# Editing a nanobody against the J domain of HscB

The target is the J domain of the HscB homolog from Colwellia psychrerythraea, a co-chaperone. The binder is a 116-residue nanobody.

Target sequence: NYFQLFNIEVSFDVDLQQLSSSYQTLQKTVHPDKFAHASEQEQRIAVQKSAQINDAYQTLKNPLQRAEYILVQ

Starting nanobody: EVQLVESGGGQVETGGSLRLSCQASGSTFSIIDMAWFRQRPGKEREFVATIWAPGDFTTYGSSVKGRFTISRDNAKSTVYLQMNSLKPEDTAVYYCYAFGTRSDSWGQGTQVTVSS

Predicted structure:
């Protein structure tokens, strides 16, 4: 789930600075330009992983979307 | 499903500029992440730039950083690639790519040719 992705506890209240720091750390590990000499397929996989991280971040960053995500789980 | 149409390609001299557009059709553009890839002659497609929904974050390949700018207009369902200080090495077919958990779609490509 999205909370596990950022290594934080499931909660309706989230420390946004901690969330942002975890997001930036994760994005650095999958950033496509680290794979500049990699194959097209490897670059596409990196882009897809970065998108998943961003989708999770945008969901948990927004209190309404965060609450909706928790309630659907 | 999202359909992508690129435009704005053409021939330009070294040092010149072009702006590419990628118009998406489909209902959910504002939540779709978009990228540009390019295919230089005889090469595999390679990453150029990415813009995340809703538009907060961008990334660039090292060969284009500082020269290219990706942007999006969610109201028009369009992604742009502003290409400045073009070099002959930038000659390629440029592809728009929609991705994320709900998309994995390519446009047909637009040719950019940079003459020396």

The site is mostly helical, including target Y23, Q27 and a stretch from E40 to Q58, with loop residues such as H31 alongside. Numbering runs sequentially along each chain and follows no antibody scheme.

Every complex here is a computer model, and every outcome a prediction, not a measurement. Each design is made from the best design so far and compared with it, and its edits carry forward only if it wins.

## The contacts around target D55

What does D33N/G100L/T101N/R102G do? In CDR1, D33 sits near the like charge of target D55. In CDR3, G100 makes a backbone hydrogen bond to target Q48, T101 grazes target D55, and R102 has no lasting contact.

Result: The design is predicted to bind far better and becomes the best so far. N33 packs on target A51 and hydrogen-bonds to N54 and D55, while the new CDR3 residues make no steady contact. Trading repulsion for hydrogen bonds probably helps, though no edit is tested alone.

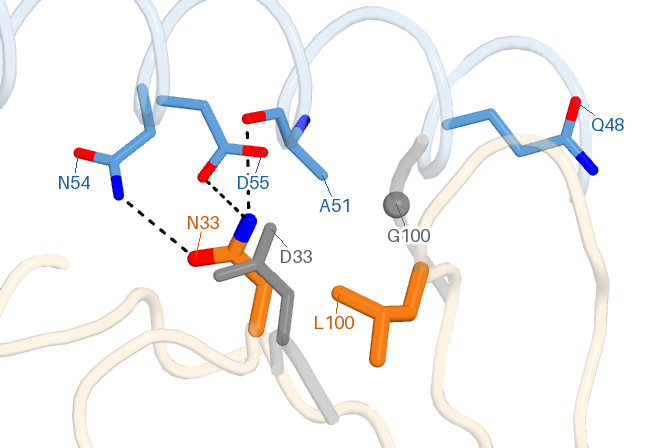
D33N and G100L near target Q48, A51, N54 and D55, with old side chains gray, new ones orange and target residues blue. Each close-up shows one of several predicted models, with close polar atoms joined by dashes; a bond that most other predictions lack is treated as absent in the text.

## CDR2 along the target's helices

How does W52H/D104E fare? W52 lies against target V47, S50, A51 and N54, hydrogen-bonding to S50. In CDR3, D104 forms a salt bridge with target R44 and a hydrogen bond to Q48.

Result: It outperforms in silico, and both edits carry forward. H52 loses target V47 but keeps the rest, adding a hydrogen bond to the A51 backbone. E104 retains the same partners, which its longer side chain may reach more comfortably.

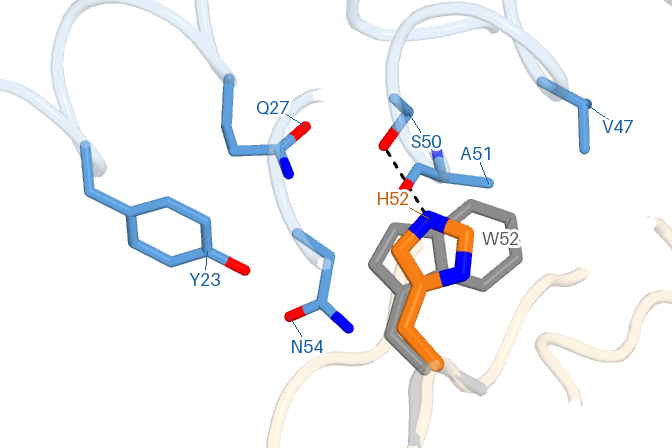
W52H beside target V47, S50, A51 and N54.

What about P54F/F57L? P54 rests on target Q58, and F57 on target Y23 and Q27.

Result: A much weaker binder is expected. F54 merely brushes target D55, and L57 only skims Y23, Q27 and N54. Leucine may be too small to replace the flat ring, and losing proline may loosen the loop.

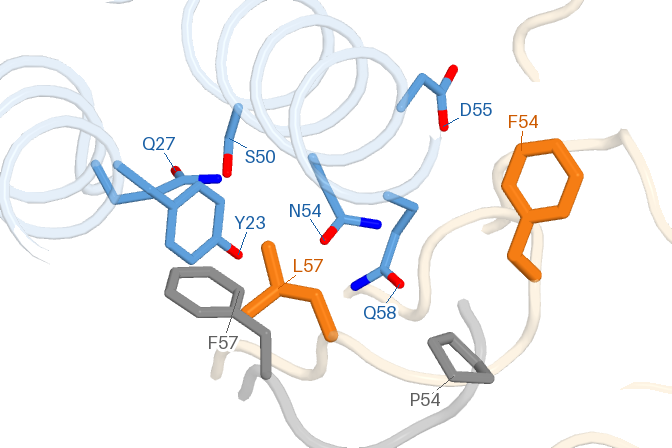
F57L and P54F near target Y23, Q27, N54, D55 and Q58.

Where does F57Y/F99L lead? F57 covers target Y23 and Q27, while F99 in CDR3 packs against target Q48 and A51.

Result: This design is expected to be a stronger binder and takes the lead. Y57 keeps the ring's contacts, with no new hydrogen bond evident. L99 adds target V47, so a branched aliphatic side chain may fit this nonpolar patch better.

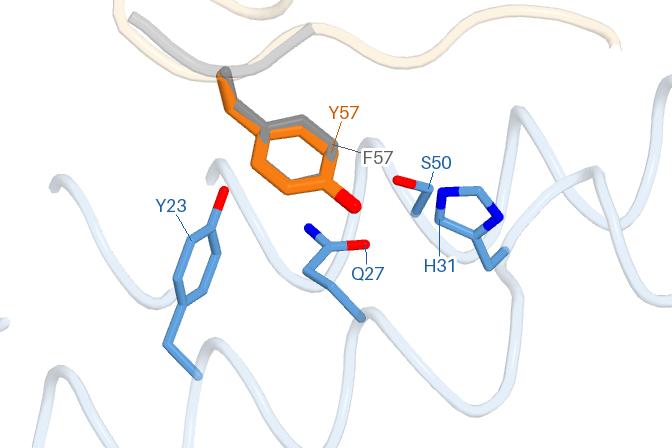
F57Y with target Y23, Q27, H31 and S50.

What follows from I31K/T50S/H52W/A53I? I31 makes no steady contact, and T50 just reaches target V47. H52 packs on target S50, A51 and N54, hydrogen-bonding to S50, and the A53 backbone bonds to target N54.

Result: Binding is predicted to be better, so all four edits stay. W52 regains target V47, I53 keeps the backbone bond, and binder K31 and S50 have no lasting contacts. N33 loses its bond to target N54. The larger ring may help by covering more surface, which suggests that histidine was not essential to the earlier gain.

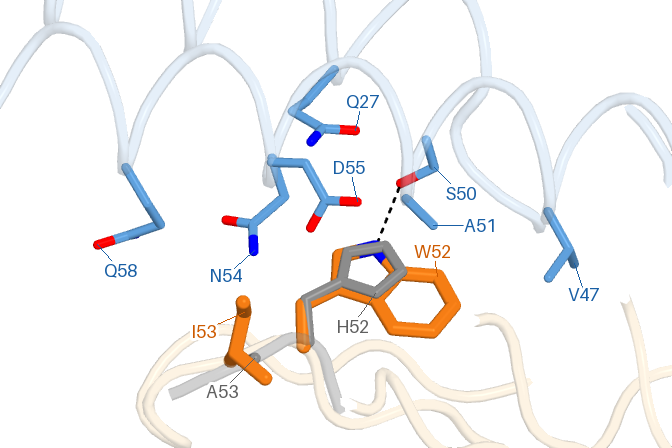
H52W and A53I near target V47, S50, A51, N54 and Q58.

## The patches at target Q48 and Y23

What happens with Y97F/L99A? Both old residues pack on target V47. Y97 also hydrogen-bonds to target Q48, and L99 leans against it.

Result: The design underperforms badly in silico, and the model cannot place it reliably. Phenylalanine lacks the hydroxyl and alanine lacks leucine's reach, so the hold on target V47 and Q48 probably suffers.

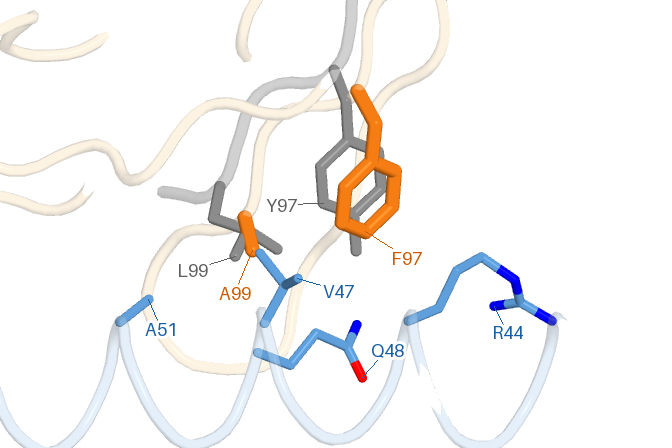
Y97F and L99A near target R44, V47, Q48 and A51.

And I53G/Y57R? I53 bonds to target N54 through its backbone, and Y57 lies across target Y23 and Q27.

Result: It is predicted to bind far worse. G53 preserves the backbone bond, but R57 holds only target Q27. Losing the contact with Y23 may be costly, and glycine may make CDR2 too flexible.

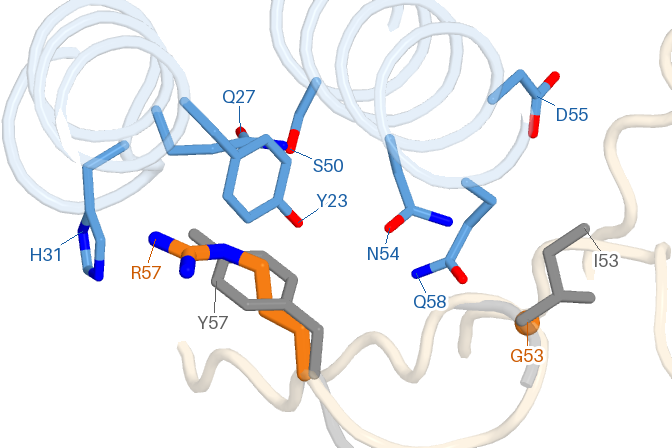
Y57R and I53G near target Y23, Q27, N54 and Q58.

How does Y57L/E104F compare? Y57 packs on target Y23 and Q27, while E104 pairs with target R44 and hydrogen-bonds to Q48.

Result: The design is expected to be a far weaker binder, with no dependable docked position. Phenylalanine can make neither of glutamate's polar interactions, and leucine removes the ring at 57. Either could be responsible.

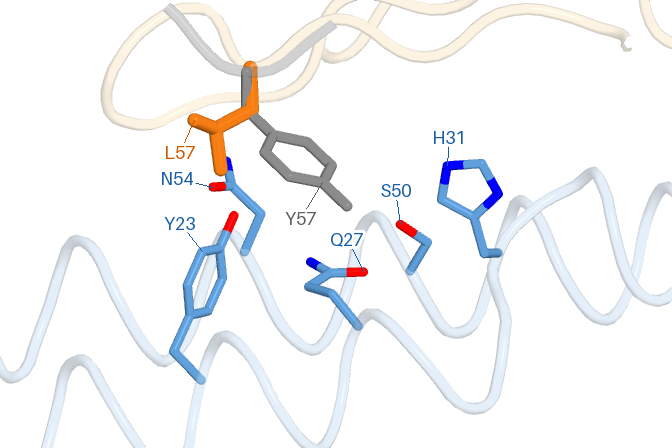
Y57L, laid onto the earlier design's pose, beside target Y23, Q27 and N54.

What comes of I53A/Y57F/L99F/E104D, which restores four starting residues? I53 bonds to target N54, Y57 covers Y23 and Q27, L99 meets V47 and Q48, and E104 engages R44 and Q48.

Result: It underperforms in silico. A53 and F57 keep their contacts. F99 packs on target Q48, A51 and Q52 but leaves V47, and D104 keeps Q48 but loses the salt bridge. Aspartate reached target R44 in an earlier design, so its shorter side chain may just make that pairing less reliable.

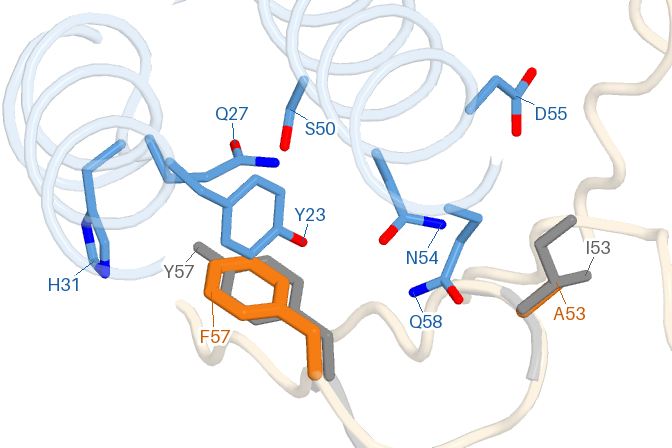
Y57F and I53A near target Y23, Q27, N54 and Q58.

What does N33F/Y57T/Y97T/L99H bring? N33 packs on target A51 and bonds to D55, and Y57 covers target Y23 and Q27. Y97 and L99 share target V47 and Q48.

Result: Predicted binding is much worse. Neither threonine keeps a steady contact. F33 and H99 both pack on target V47 and A51, while W52 loses V47 and S50. The new rings may displace the tryptophan, and threonine seems too short to replace either tyrosine.

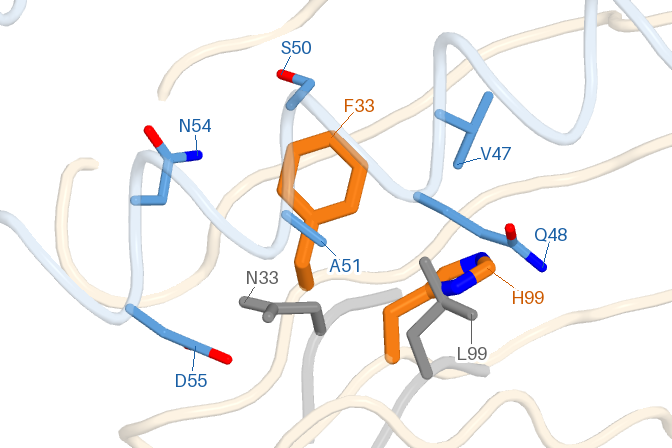
N33F and L99H near target V47, Q48, S50, A51 and D55.

How about I53F/Y57R/T59I/L99G? The I53 backbone bonds to target N54, Y57 rests on Y23 and Q27, T59 on P32, and L99 on V47 and Q48.

Result: The design underperforms by a wide margin in silico. F53 keeps its bond and adds target Q58, and I59 stays on P32. However, R57 misses target Y23, G99 hardly reaches Q48 and A51, and N33 gives up D55 for other partners. The lost packing likely outweighs the gains.

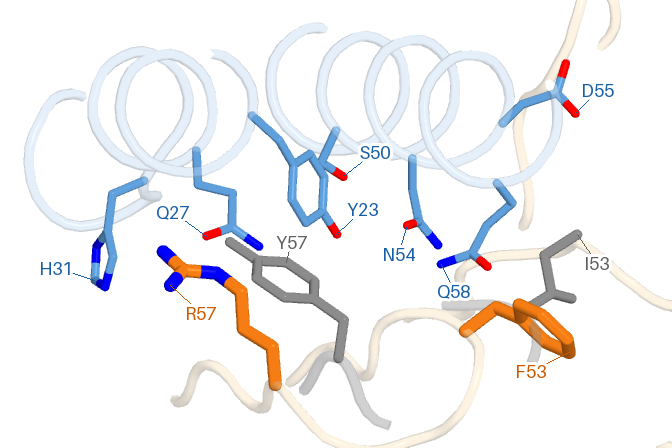
Y57R and I53F near target Y23, Q27, N54 and Q58.

What is the effect of Y57L/L99A? Y57 packs against target Y23 and Q27, and L99 against target V47 and Q48.

Result: A far weaker binder is expected, and no convincing complex emerges. Both replacements are nonpolar but smaller, suggesting that hydrophobic character is not enough without the right size and shape.

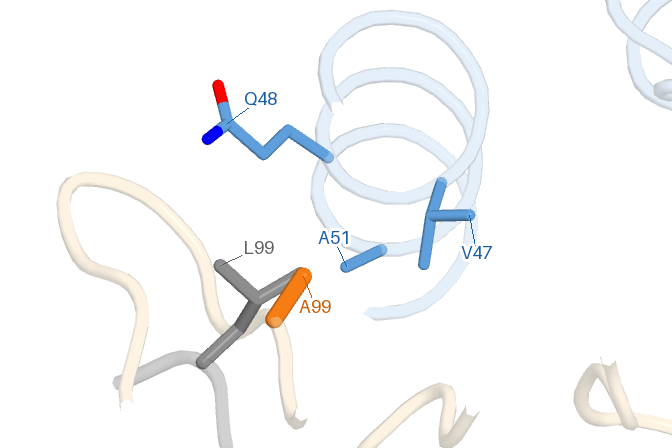
L99A beside target V47, Q48 and A51.

## CDR1 and the edges of the site

Where does N33Y/I53A land? N33 touches target A51 and hydrogen-bonds to D55, while the I53 backbone bonds to target N54.

Result: It is predicted to bind much worse. Y33 keeps both partners and A53 keeps its bond, so the local contacts do not explain the drop. Elsewhere, Y57 loses target Y23 and Y97 loses its bond to Q48, perhaps because the bulky ring at 33 shifts the binder.

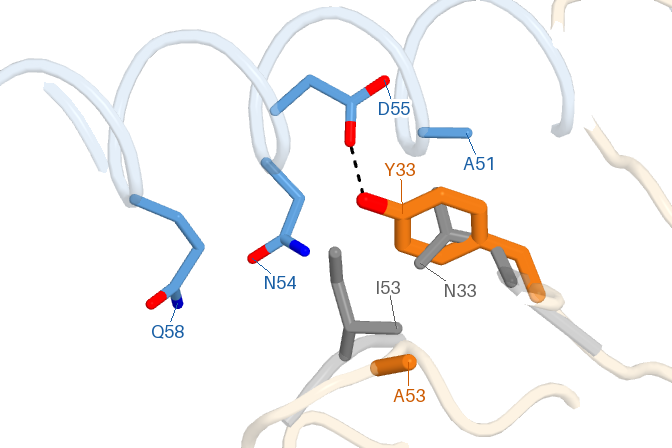
N33Y and I53A near target A51, N54, D55 and Q58.

What happens under N33F/E104R? N33 sits on target A51 and bonds to D55. E104 holds target R44 by a salt bridge and Q48 by a hydrogen bond.

Result: The design heavily underperforms in silico, and its placement is uncertain. Phenylalanine cannot hydrogen-bond to target D55, and arginine would bring a like charge toward R44. Both changes plausibly hurt.

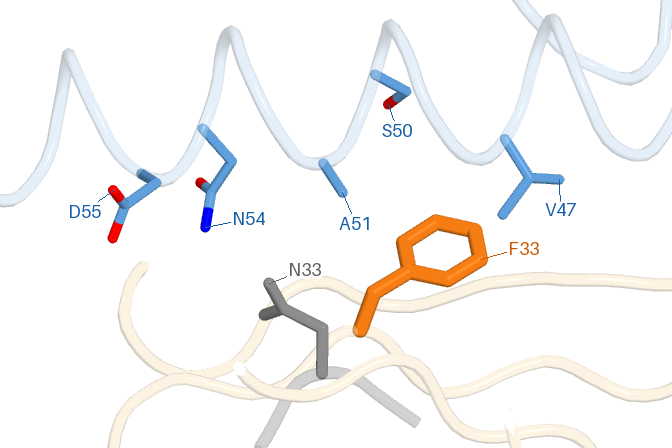
N33F near target V47, A51, N54 and D55.

What does I53E/T59R/Y97F/L99R yield? I53 has its backbone bond to target N54, and T59 packs on target P32. Y97 and L99 both touch target V47 and Q48, the tyrosine through a hydrogen bond to Q48.

Result: It is expected to be a much weaker binder, without a trustworthy pose. The arginines would put charge against nonpolar target P32 and V47, and F97 lacks the hydroxyl, but their separate effects are unknown.

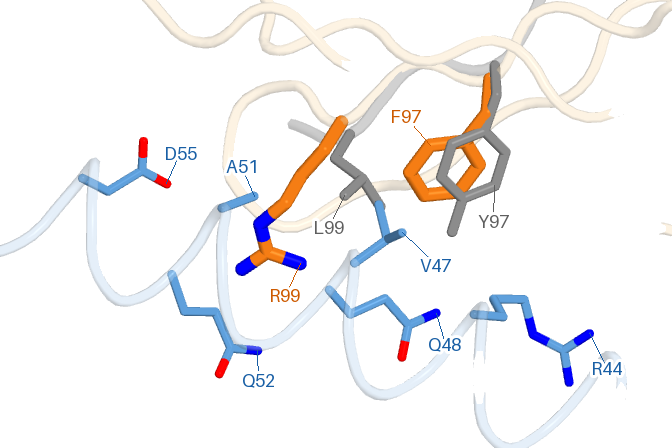
L99R and Y97F near target R44, V47, Q48 and A51.

How does P54T/Y57T/L99E/E104D do? P54 packs on target Q58, Y57 on Y23 and Q27, and L99 on V47 and Q48, while E104 engages R44 and Q48.

Result: The design is predicted to bind far worse, and the model settles on no clear arrangement. Losing the ring at 57 and placing a charge beside target V47 are plausible causes.

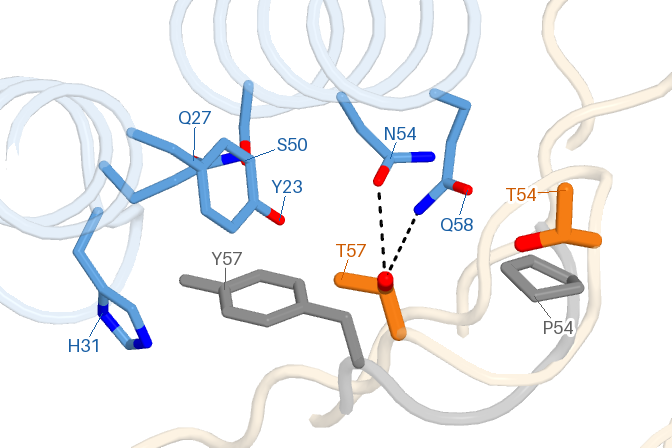
Y57T and P54T near target Y23, Q27, N54 and Q58.

## What this target wants

The overall best is the design produced by I31K/T50S/H52W/A53I. It has a confidently modelled interface and is predicted to bind far better than the starting nanobody.

Final sequence: EVQLVESGGGQVETGGSLRLSCQASGSTFSKINMAWFRQRPGKEREFVASIWIPGDYTTYGSSVKGRFTISRDNAKSTVYLQMNSLKPEDTAVYYCYALLNGSESWGQGTQVTVSS

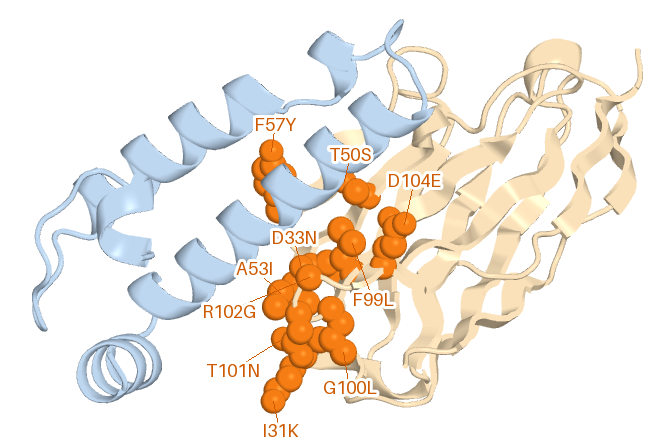
The whole final complex, with the target pale blue, the binder pale orange and side chains that differ from the start as orange spheres.

Because edits always come in groups, each preference is an inference. The predictions favor a compact, neutral hydrogen-bonding residue at binder 33, asparagine, facing target D55. In CDR2 they favor a ring at 52, tryptophan in the best design, over target V47 to N54, and tyrosine at 57 against Y23 and Q27. I53 supplies a backbone bond to target N54, while P54 and T59 pack on Q58 and P32.

In CDR3 they favor Y97 for its hydrogen bond to target Q48, leucine at 99 against V47, and glutamate at 104 opposite R44. The unedited framework also contributes: F37 and W106 pack on target R44, F47 on P32 and V47, and R45 forms a salt bridge with E40.

The predictions argue against aspartate or a bulky ring at 33, a nonaromatic residue at 57, losing the hydroxyl at 97, a tiny or charged residue at 99, and giving up the negative charge at 104.